The target was RimI, the enzyme that acetylates ribosomal protein S18. Its site for a 63-residue minibinder spanned a helix, the N-terminal strand, and neighbouring strands and loops.

Target sequence: MIYYKDDELVIRNMEEADGQAFVEEFTAQGWHPDIAVYQKRIQDQAEGKCVALTAEYQGQPAGSVYVYLIPHNGPFKEKGWPEIHDFSVLQKYQRKGIGGKLMDAAEQIAGLYADTVCLAVGLHDGYGAAQRMYIKRGYIPDGTGVWYQGKQCEQYETVCTVDDDLVLFLSKKLRG

Starting binder: MYNLVPTEDGLAVEITKSQIDELADFLNKFDIKPSKVLMDGDEITVYLSEETAKRFLEALEEQ

Predicted starting complex, target first:
């Protein structure tokens, strides 16, 4: 399904071939993505657990985002709010408005599930641009502080690695 | 109006992309939460369980 299209950009459902393309492109950027992650997302989409979106820029997979019906973990799981998950845009396609269009589609789809959408954002500097973008889009922290590997950190006690599992949970009211 | 298709477990509500905001407004107004959402071809299918389907149909009659 095509959610957005202009002369250069298409936002559509993620397809099986996109996973391999993203693995290749992220590996070229110095990252080591696991193809099994993309395969799980496509299976979850087929089961109706999520909507997986691919942004195609000039015919090439350029970014992705997932909208999950129920949060994987964190403070919003019992709220029944949808979660935006694994938002990314390949470095060579950044600063072209692709991320904004992905988020527009994701938030519209999330509205089918609830009037509020949530997400987790990493805290290390690799997530700096995403942190800024979410705040500019109206996401606010939930007030529970830092979470690590799906558990709320204990003030003054938790020892953790500053990796991708160290996150802050944010939410945005879509209506009203 | 929406295209409504009975399922074994409840109701499927079939919409196009242009109807997303309208359906989202309706579901949220009546606190109706889908059990799953599938997107294939030109259609979005919003699945409601038996309990939520009953609430959805009752809410449609009130409109």
């Amino acid at each position: 399904m095509i959610y957005y299209k202009d002369d250069e950009l298409v936002i559509r459902n993620m397809e099986e071939a996109d996973g391999q393309a993203f693995v290749e492109e992220f590996t070229a950027q110095g990252w080591h993505p696991d193809i099994a992650v993309y395969q799980k997302r496509i299976q979850d989409q087929a089961e109706g657990k999520c909507v997986a979106l691919t942004a195609e820029y000039q015919g090439q997979p350029a970014g992705s985002v997932y909208v999950y019906l129920i949060p994987h973990n964190g403070p919003f799981k019992e709220k029944g709010w949808p979660e935006i998950h694994d938002f990314s845009v390949l470095q060579k396609y950044q600063r072209k408005g692709i991320g904004g269009k992905l988020m527009d589609a994701a938030e519209q789809i999330a509205g089918l599930y609830a009037d509020t959408v949530c997400l987790a954002v990493g805290l290390h500097d690799g997530y700096g641009a995403a942190q800024r973008m979410y705040i500019k889009r109206g996401y606010i922290p939930d007030g529970t502080g830092v979470w690590y590997q799906g558990k709320q950190c204990e003030q003054y006690e938790t020892v953790c690695t500053v990796d991708d599992d160290l996150v802050l949970f944010l939410s945005k009211k879509l209506r009203g | 109006m929406y295209n409504l298709v009975p399922t074994e477990d409840g109701l499927a509500v079939e919409i196009t992309k242009s109807q997303i905001d309208e359906l989202a407004d309706f579901l949220n107004k009546f606190d109706i939460k889908p059990s799953k959402v599938l997107m294939d071809g030109d259609e979005i299918t919003v699945y409601l369980s038996e309990e939520t389907a009953k609430r959805f149909l009752e809410a449609l009659e009130e409109q």

None of these binders was made or assayed, so every structure and outcome is a prediction.

At the start, the binder's first helix laid Ile20, Leu23 and Ala24 against target Leu112, while its Asp21 hydrogen-bonded to target Gln108 and its Asp25 formed a salt bridge with target Arg175. Each mutant was built from and compared with the parent sequence, meaning the best binder so far.

Lys17Gln with Ile44Leu was predicted to be beneficial. On the binder's first helix, Gln17 kept lysine's hydrogen bond to the backbone of target Tyr3, added one to target Gln108 and reached target Met1. Binder Leu44, on the fourth strand, touched that methionine as isoleucine had. Glutamine's amide, both donor and acceptor, may have helped, but neither edit was isolated. Both were carried forward.

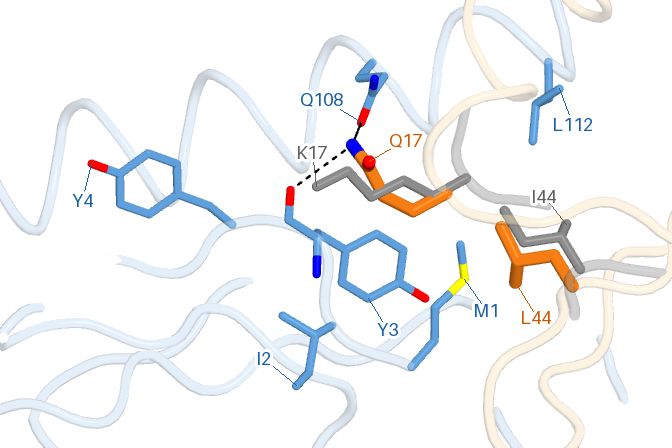
Lys17Gln and Ile44Leu near target Met1, Tyr3 and Gln108, with old side chains gray, new ones orange and target residues blue. In every panel, a dashed line is a polar contact in that particular model; the text follows the consensus of the predictions, so the two can differ.

Asp21Thr with Leu38His was predicted to be deleterious. Binder Asp21 had bonded to target Gln108, and Leu38, on the binder's third strand, had rested on target Gly48. The mutant could not be placed reliably, so loss of those contacts was only a possible cause.

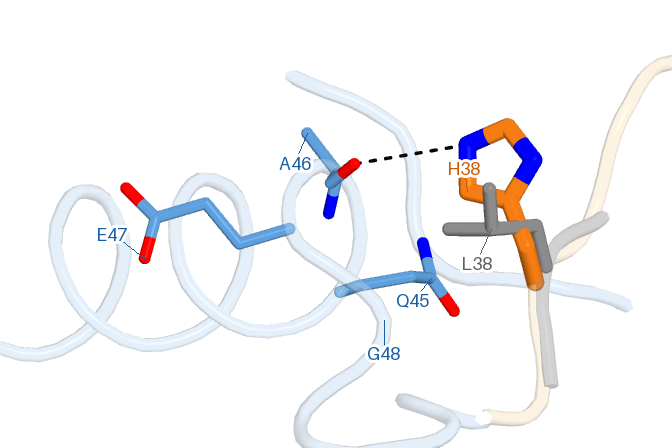
Leu38His beside target Gln45 and Gly48.

Together, Ala24Asn, Val37Ala, Met39Leu and Leu44Phe were predicted to be strongly deleterious, leaving no dependable pose. Binder Ala24 had fitted against target Gly111 and Leu112, where asparagine may have lacked room. Shortening binder Val37 could also have weakened its packing on target Tyr113.

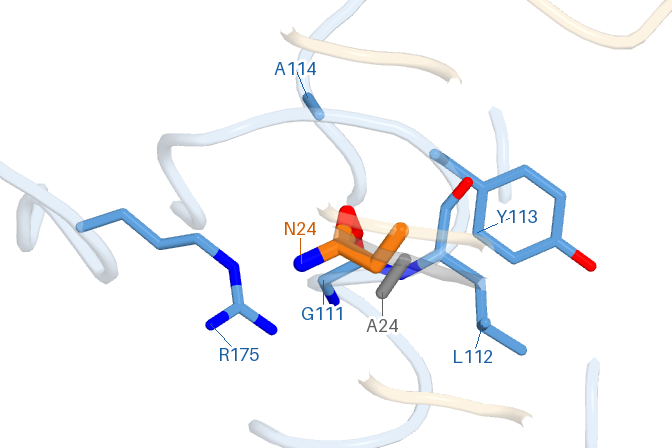
Ala24Asn facing target Gly111 and Leu112.

The mutant carrying Leu27Pro, Lys33Gln, Val37Gln and Leu38Ile was also predicted to be strongly deleterious. Its placement was uncertain, but proline at 27 could have disrupted the first helix, and glutamine at 37 made a nonpolar partner of target Tyr113 polar.

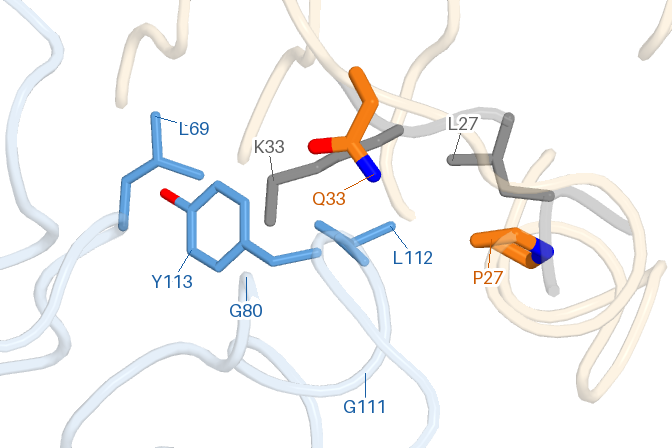
Lys33Gln and Leu27Pro laid onto the parent pose, near target Gly80 and Leu112.

For Ile20Asn with Asp21Leu, the prediction was strongly deleterious. Binder Ile20 had nestled among target Tyr3, Gln108 and Leu112. No clear pose emerged; plausibly asparagine suited that largely nonpolar spot poorly, while leucine could not replace aspartate's hydrogen bond.

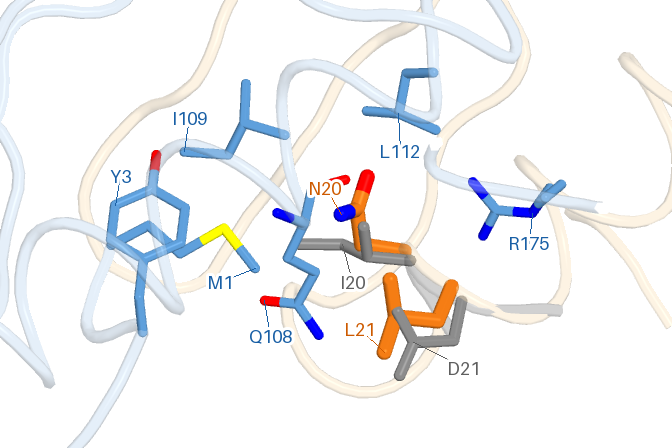
Ile20Asn and Asp21Leu laid onto the parent pose, near target Tyr3, Gln108 and Leu112.

Val46Pro alone was predicted to be deleterious, with an uncertain pose. The valine had only grazed target Leu112, so the likelier cost was to the binder's fourth strand, since proline lacks the backbone hydrogen used in strand pairing.

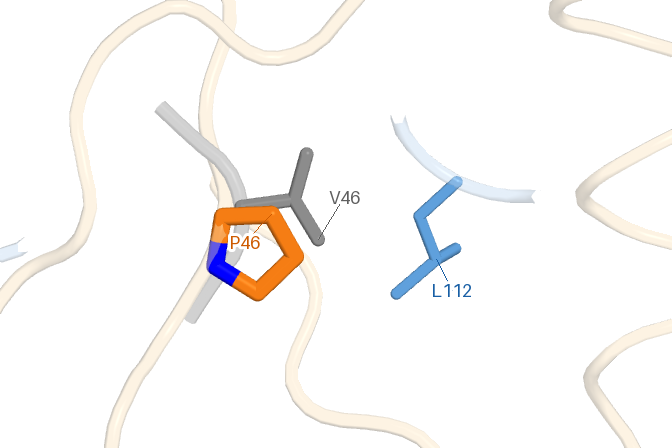
Val46Pro laid onto the parent pose, by target Leu112.

Asp21His was likewise predicted to be deleterious. Although the mutant had no reliable placement, this single edit suggested that a compact carboxylate suited the amide of target Gln108 better than a bulkier ring did.

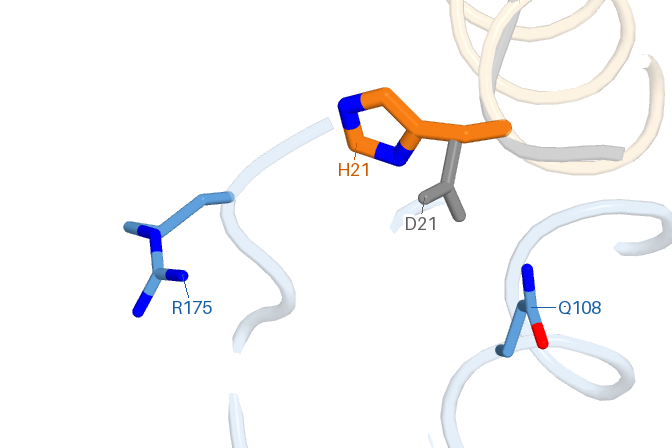
Asp21His near target Gln108 and Arg175.

The combination of Leu11Glu, Gln17Glu, Val37Ile and Leu44Ile was predicted to be neutral. Binder Glu17 lost the hydrogen bonds to target Tyr3 and Gln108, whereas the larger binder Ile37 reached target Leu112 as well as Tyr113, perhaps compensating. Binder position 44 still met target Met1, and position 11 stayed off the interface. The parent sequence was retained.

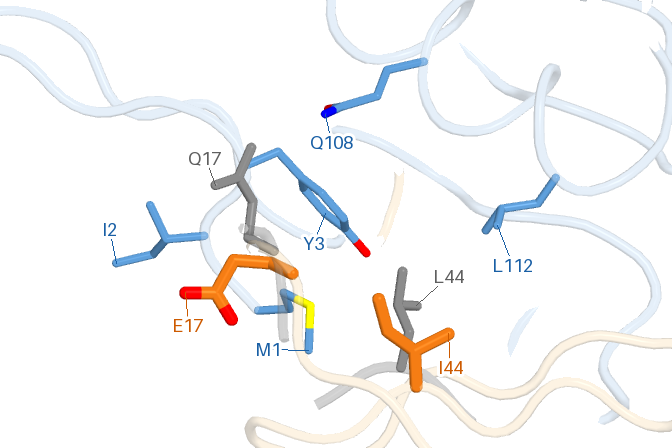
Gln17Glu and Leu44Ile near target Met1, Tyr3 and Gln108.

Asn3Asp was predicted to be neutral and was not kept. Neither side chain, on the binder's first strand, made lasting contact with the target.

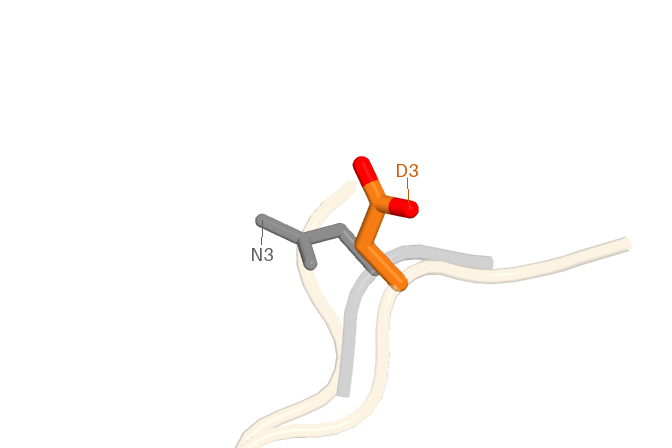
Asn3Asp, with no target residue close enough to draw.

As a set, Leu38Ala, Asp42Gly, Glu43Lys and Lys54Glu were predicted to be strongly beneficial. The edited residues' contacts did not explain this: binder Ala38 only brushed target Gly48, where leucine had packed, binder Gly42 only brushed target Met1, and the other two had no steady partner. Elsewhere, binder Ile15 and Val37 gained contact with target Leu112 as binder Pro34 lost it, and binder Lys33 reached target Tyr113. The binder may have settled differently on the target helix. All four edits entered the parent sequence.

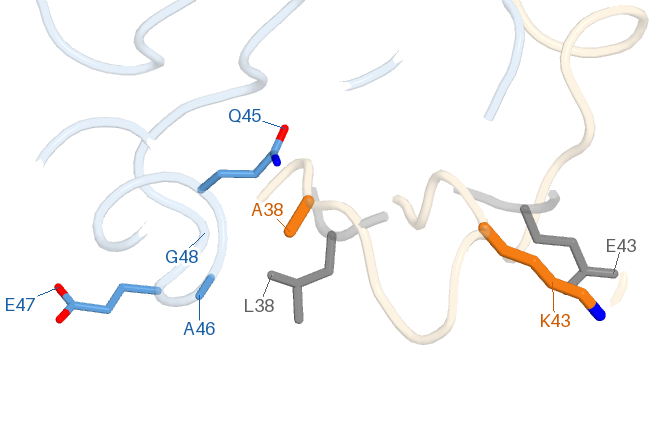
Leu38Ala and Glu43Lys, with target Gln45 through Gly48.

Leu23Met, Val37Phe, Gly42Tyr and Leu44Ile gave a mutant predicted to be strongly deleterious. Binder positions 23, 37 and 44 had all converged on target Leu112. Reshaping that cluster may have crowded it, though there was no trustworthy pose to confirm this.

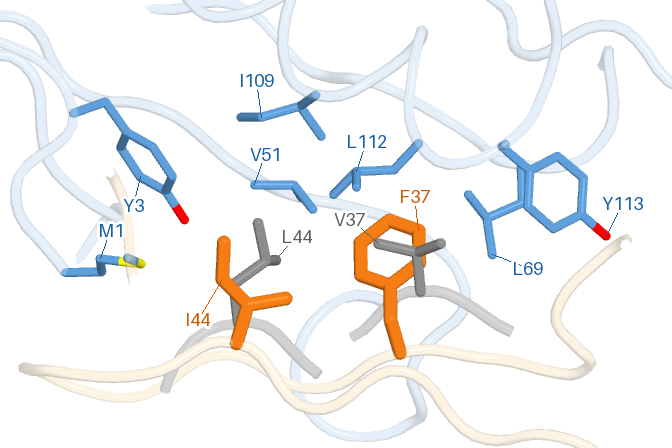
Val37Phe and Leu44Ile near target Met1, Leu112 and Tyr113.

A strongly deleterious effect was also predicted for Ile20Tyr, Asn28Gln, Val37Ile and Met39Leu together. The binding geometry was unresolved. Tyrosine may have been too large for isoleucine's place among target Met1, Tyr3, Gln108 and Leu112, but the other edits could have contributed.

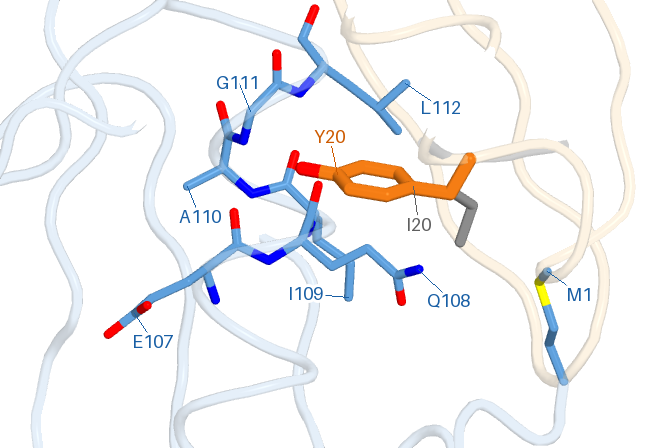
Ile20Tyr laid onto the parent pose, near target Gln108 and Leu112.

By itself, Leu44Lys was predicted to be strongly deleterious, and it left the pose in doubt. Leucine had lain against target Met1 and Leu112, nonpolar neighbours that probably accommodated a charged amine poorly.

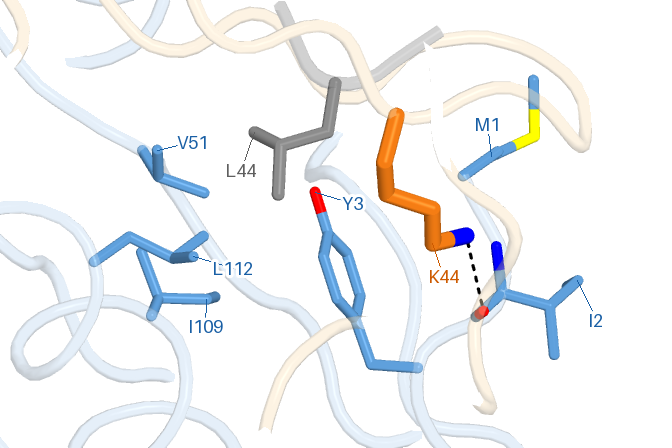
Leu44Lys near target Met1, Tyr3 and Leu112.

The edits Leu23Phe, Ala24Ser, Asn28Ala and Ala38Glu were predicted to be strongly deleterious in combination. They added bulk and polarity at positions that had faced target Leu112, and trimmed binder Asn28, which had touched target Arg175. With four edits and no settled pose, the cause remained open.

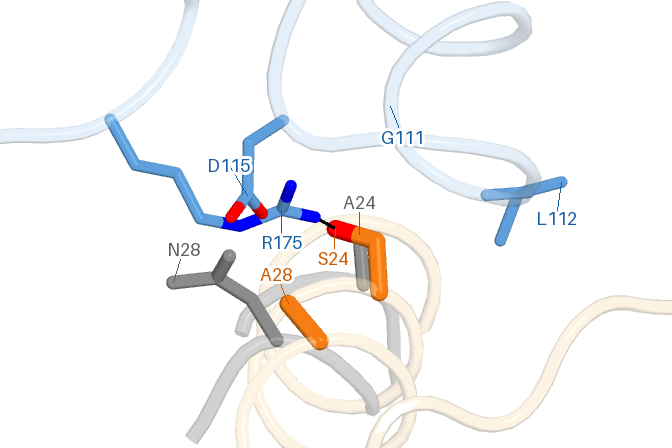
Ala24Ser and Asn28Ala near target Leu112 and Arg175.

Asn3Asp, tried again on the current parent sequence, was predicted to be beneficial and was carried forward. The position still had no steady target partner, so contacts explained neither the gain nor the difference from its earlier neutral result.

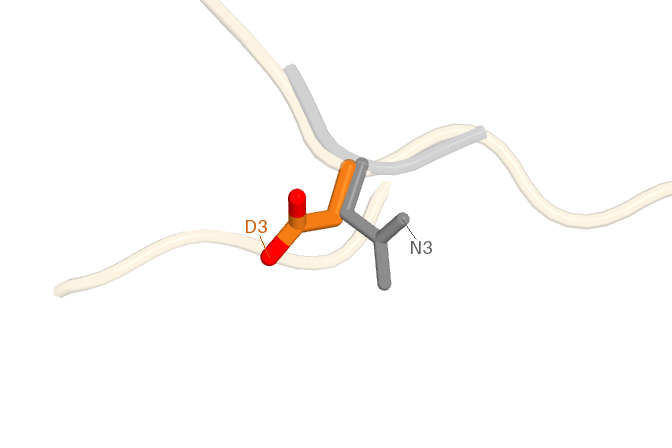
Asn3Asp, with no target residue within drawing range.

The mutant with Asp21Glu, Asp25Phe, Pro34Asn and Ser35Asp was predicted to be strongly deleterious and could not be positioned with confidence. Phenylalanine could not keep the salt bridge to target Arg175, and replacing the binder's loop proline may have loosened packing on target Tyr113.

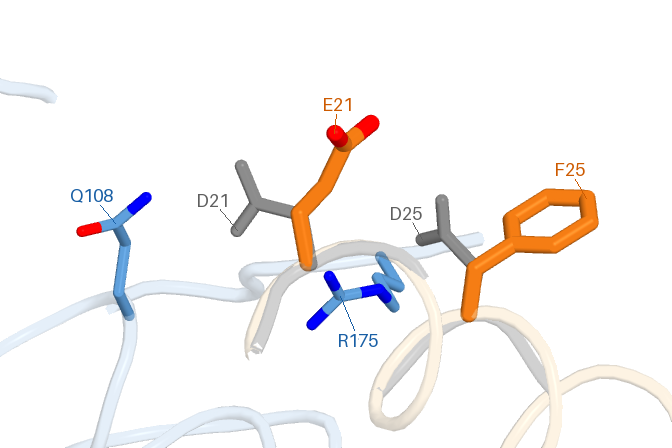
Asp21Glu and Asp25Phe laid onto the parent pose, near target Gln108 and Arg175.

Pairing Ala24Leu with Val37Lys was predicted to be strongly deleterious. Both original residues had touched target Leu112, and the valine also met target Tyr113. Crowding at 24 and a buried charge at 37 were plausible causes, although the pose was unreliable.

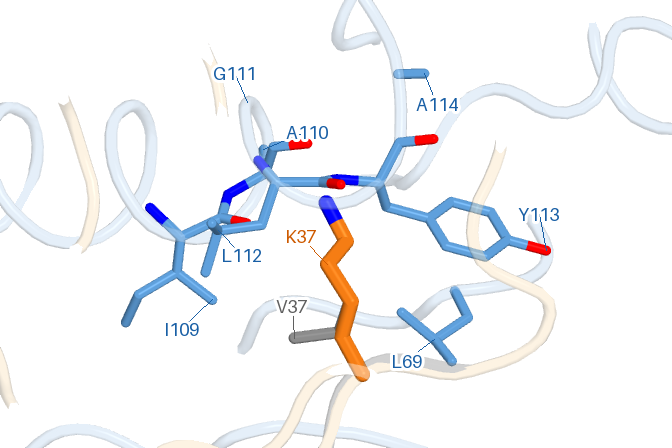
Val37Lys laid onto the parent pose, near target Leu112 and Tyr113.

For Asn28Val, on the first helix, the prediction was strongly deleterious. Valine kept contact with target Arg175 and added target Asp115, placing a nonpolar group beside charged residues. The binder's third strand lost contacts with target Gln45, Gly48 and Leu69, although new contacts formed with target Met1 and Gly80. The polarity mismatch or valine's weak preference for helices may have been responsible.

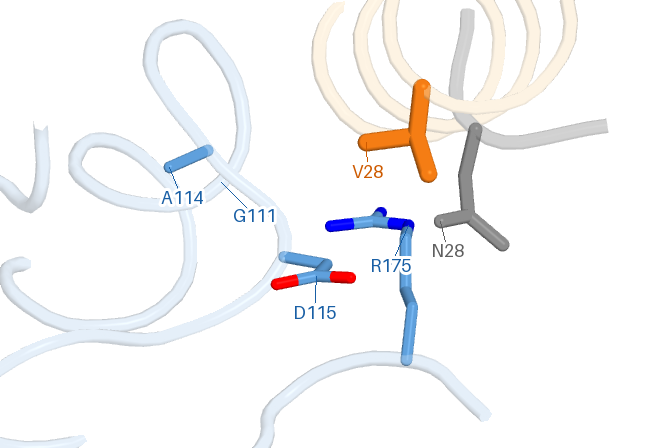
Asn28Val beside target Asp115 and Arg175.

Gln17Met with Ala38His was predicted to be strongly deleterious, with no convincing pose. Methionine lacked the amide suited to bonding with the backbone of target Tyr3, and histidine may have been too bulky against target Gly48.

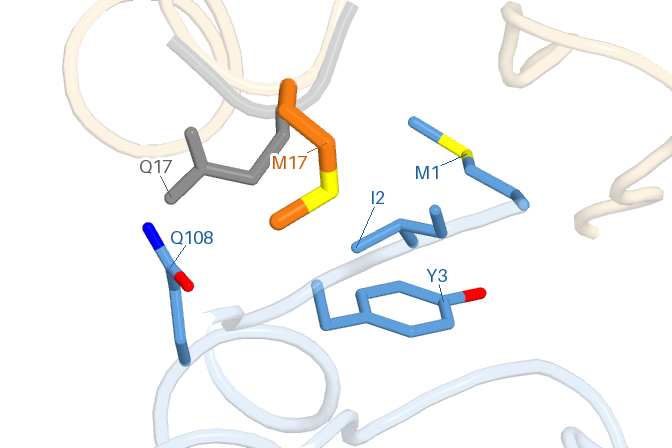
Gln17Met near target Met1, Tyr3 and Gln108.

The best design overall carried Asn3Asp, Lys17Gln, Leu38Ala, Asp42Gly, Glu43Lys, Ile44Leu and Lys54Glu. It was predicted to be far better than the start, with a confidently modelled interface.

Final binder: MYDLVPTEDGLAVEITQSQIDELADFLNKFDIKPSKVAMDGGKLTVYLSEETAERFLEALEEQ

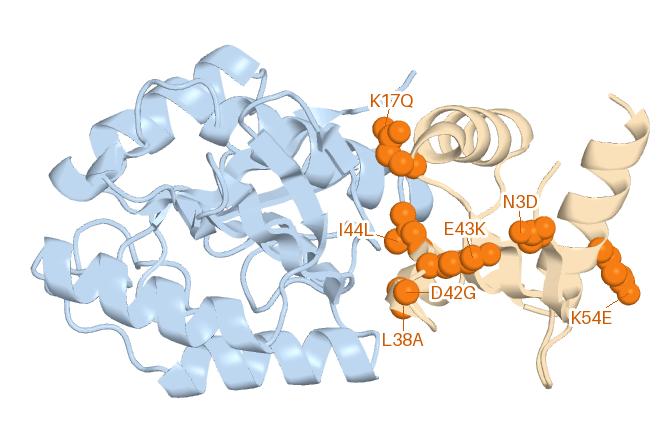
The final complex, with the target pale blue, the binder pale orange and side chains that differ from the start as orange spheres.

The predictions favored a close-fitting aliphatic surface around target Leu112, built from binder Ile15, Ile20, Leu23, Ala24, Val37, Leu44 and Val46 and extending to target Met1 and Tyr113. Isoleucine at 37 and 44 was tolerated in one combination. Around this patch they favored polar partners: binder Gln17 for the backbone of target Tyr3, binder Asp21 for target Gln108, and binder Asp25 and Asn28 for target Arg175. A small Ala38 on the binder accompanied the largest gain, though it was never tried alone.

Single edits argued against lysine at binder position 44, valine at 28, histidine at 21 and proline at 46. Less directly, combined edits argued against aromatic bulk or polar groups at 20, 23 and 37, and against enlarging the alanine at 24.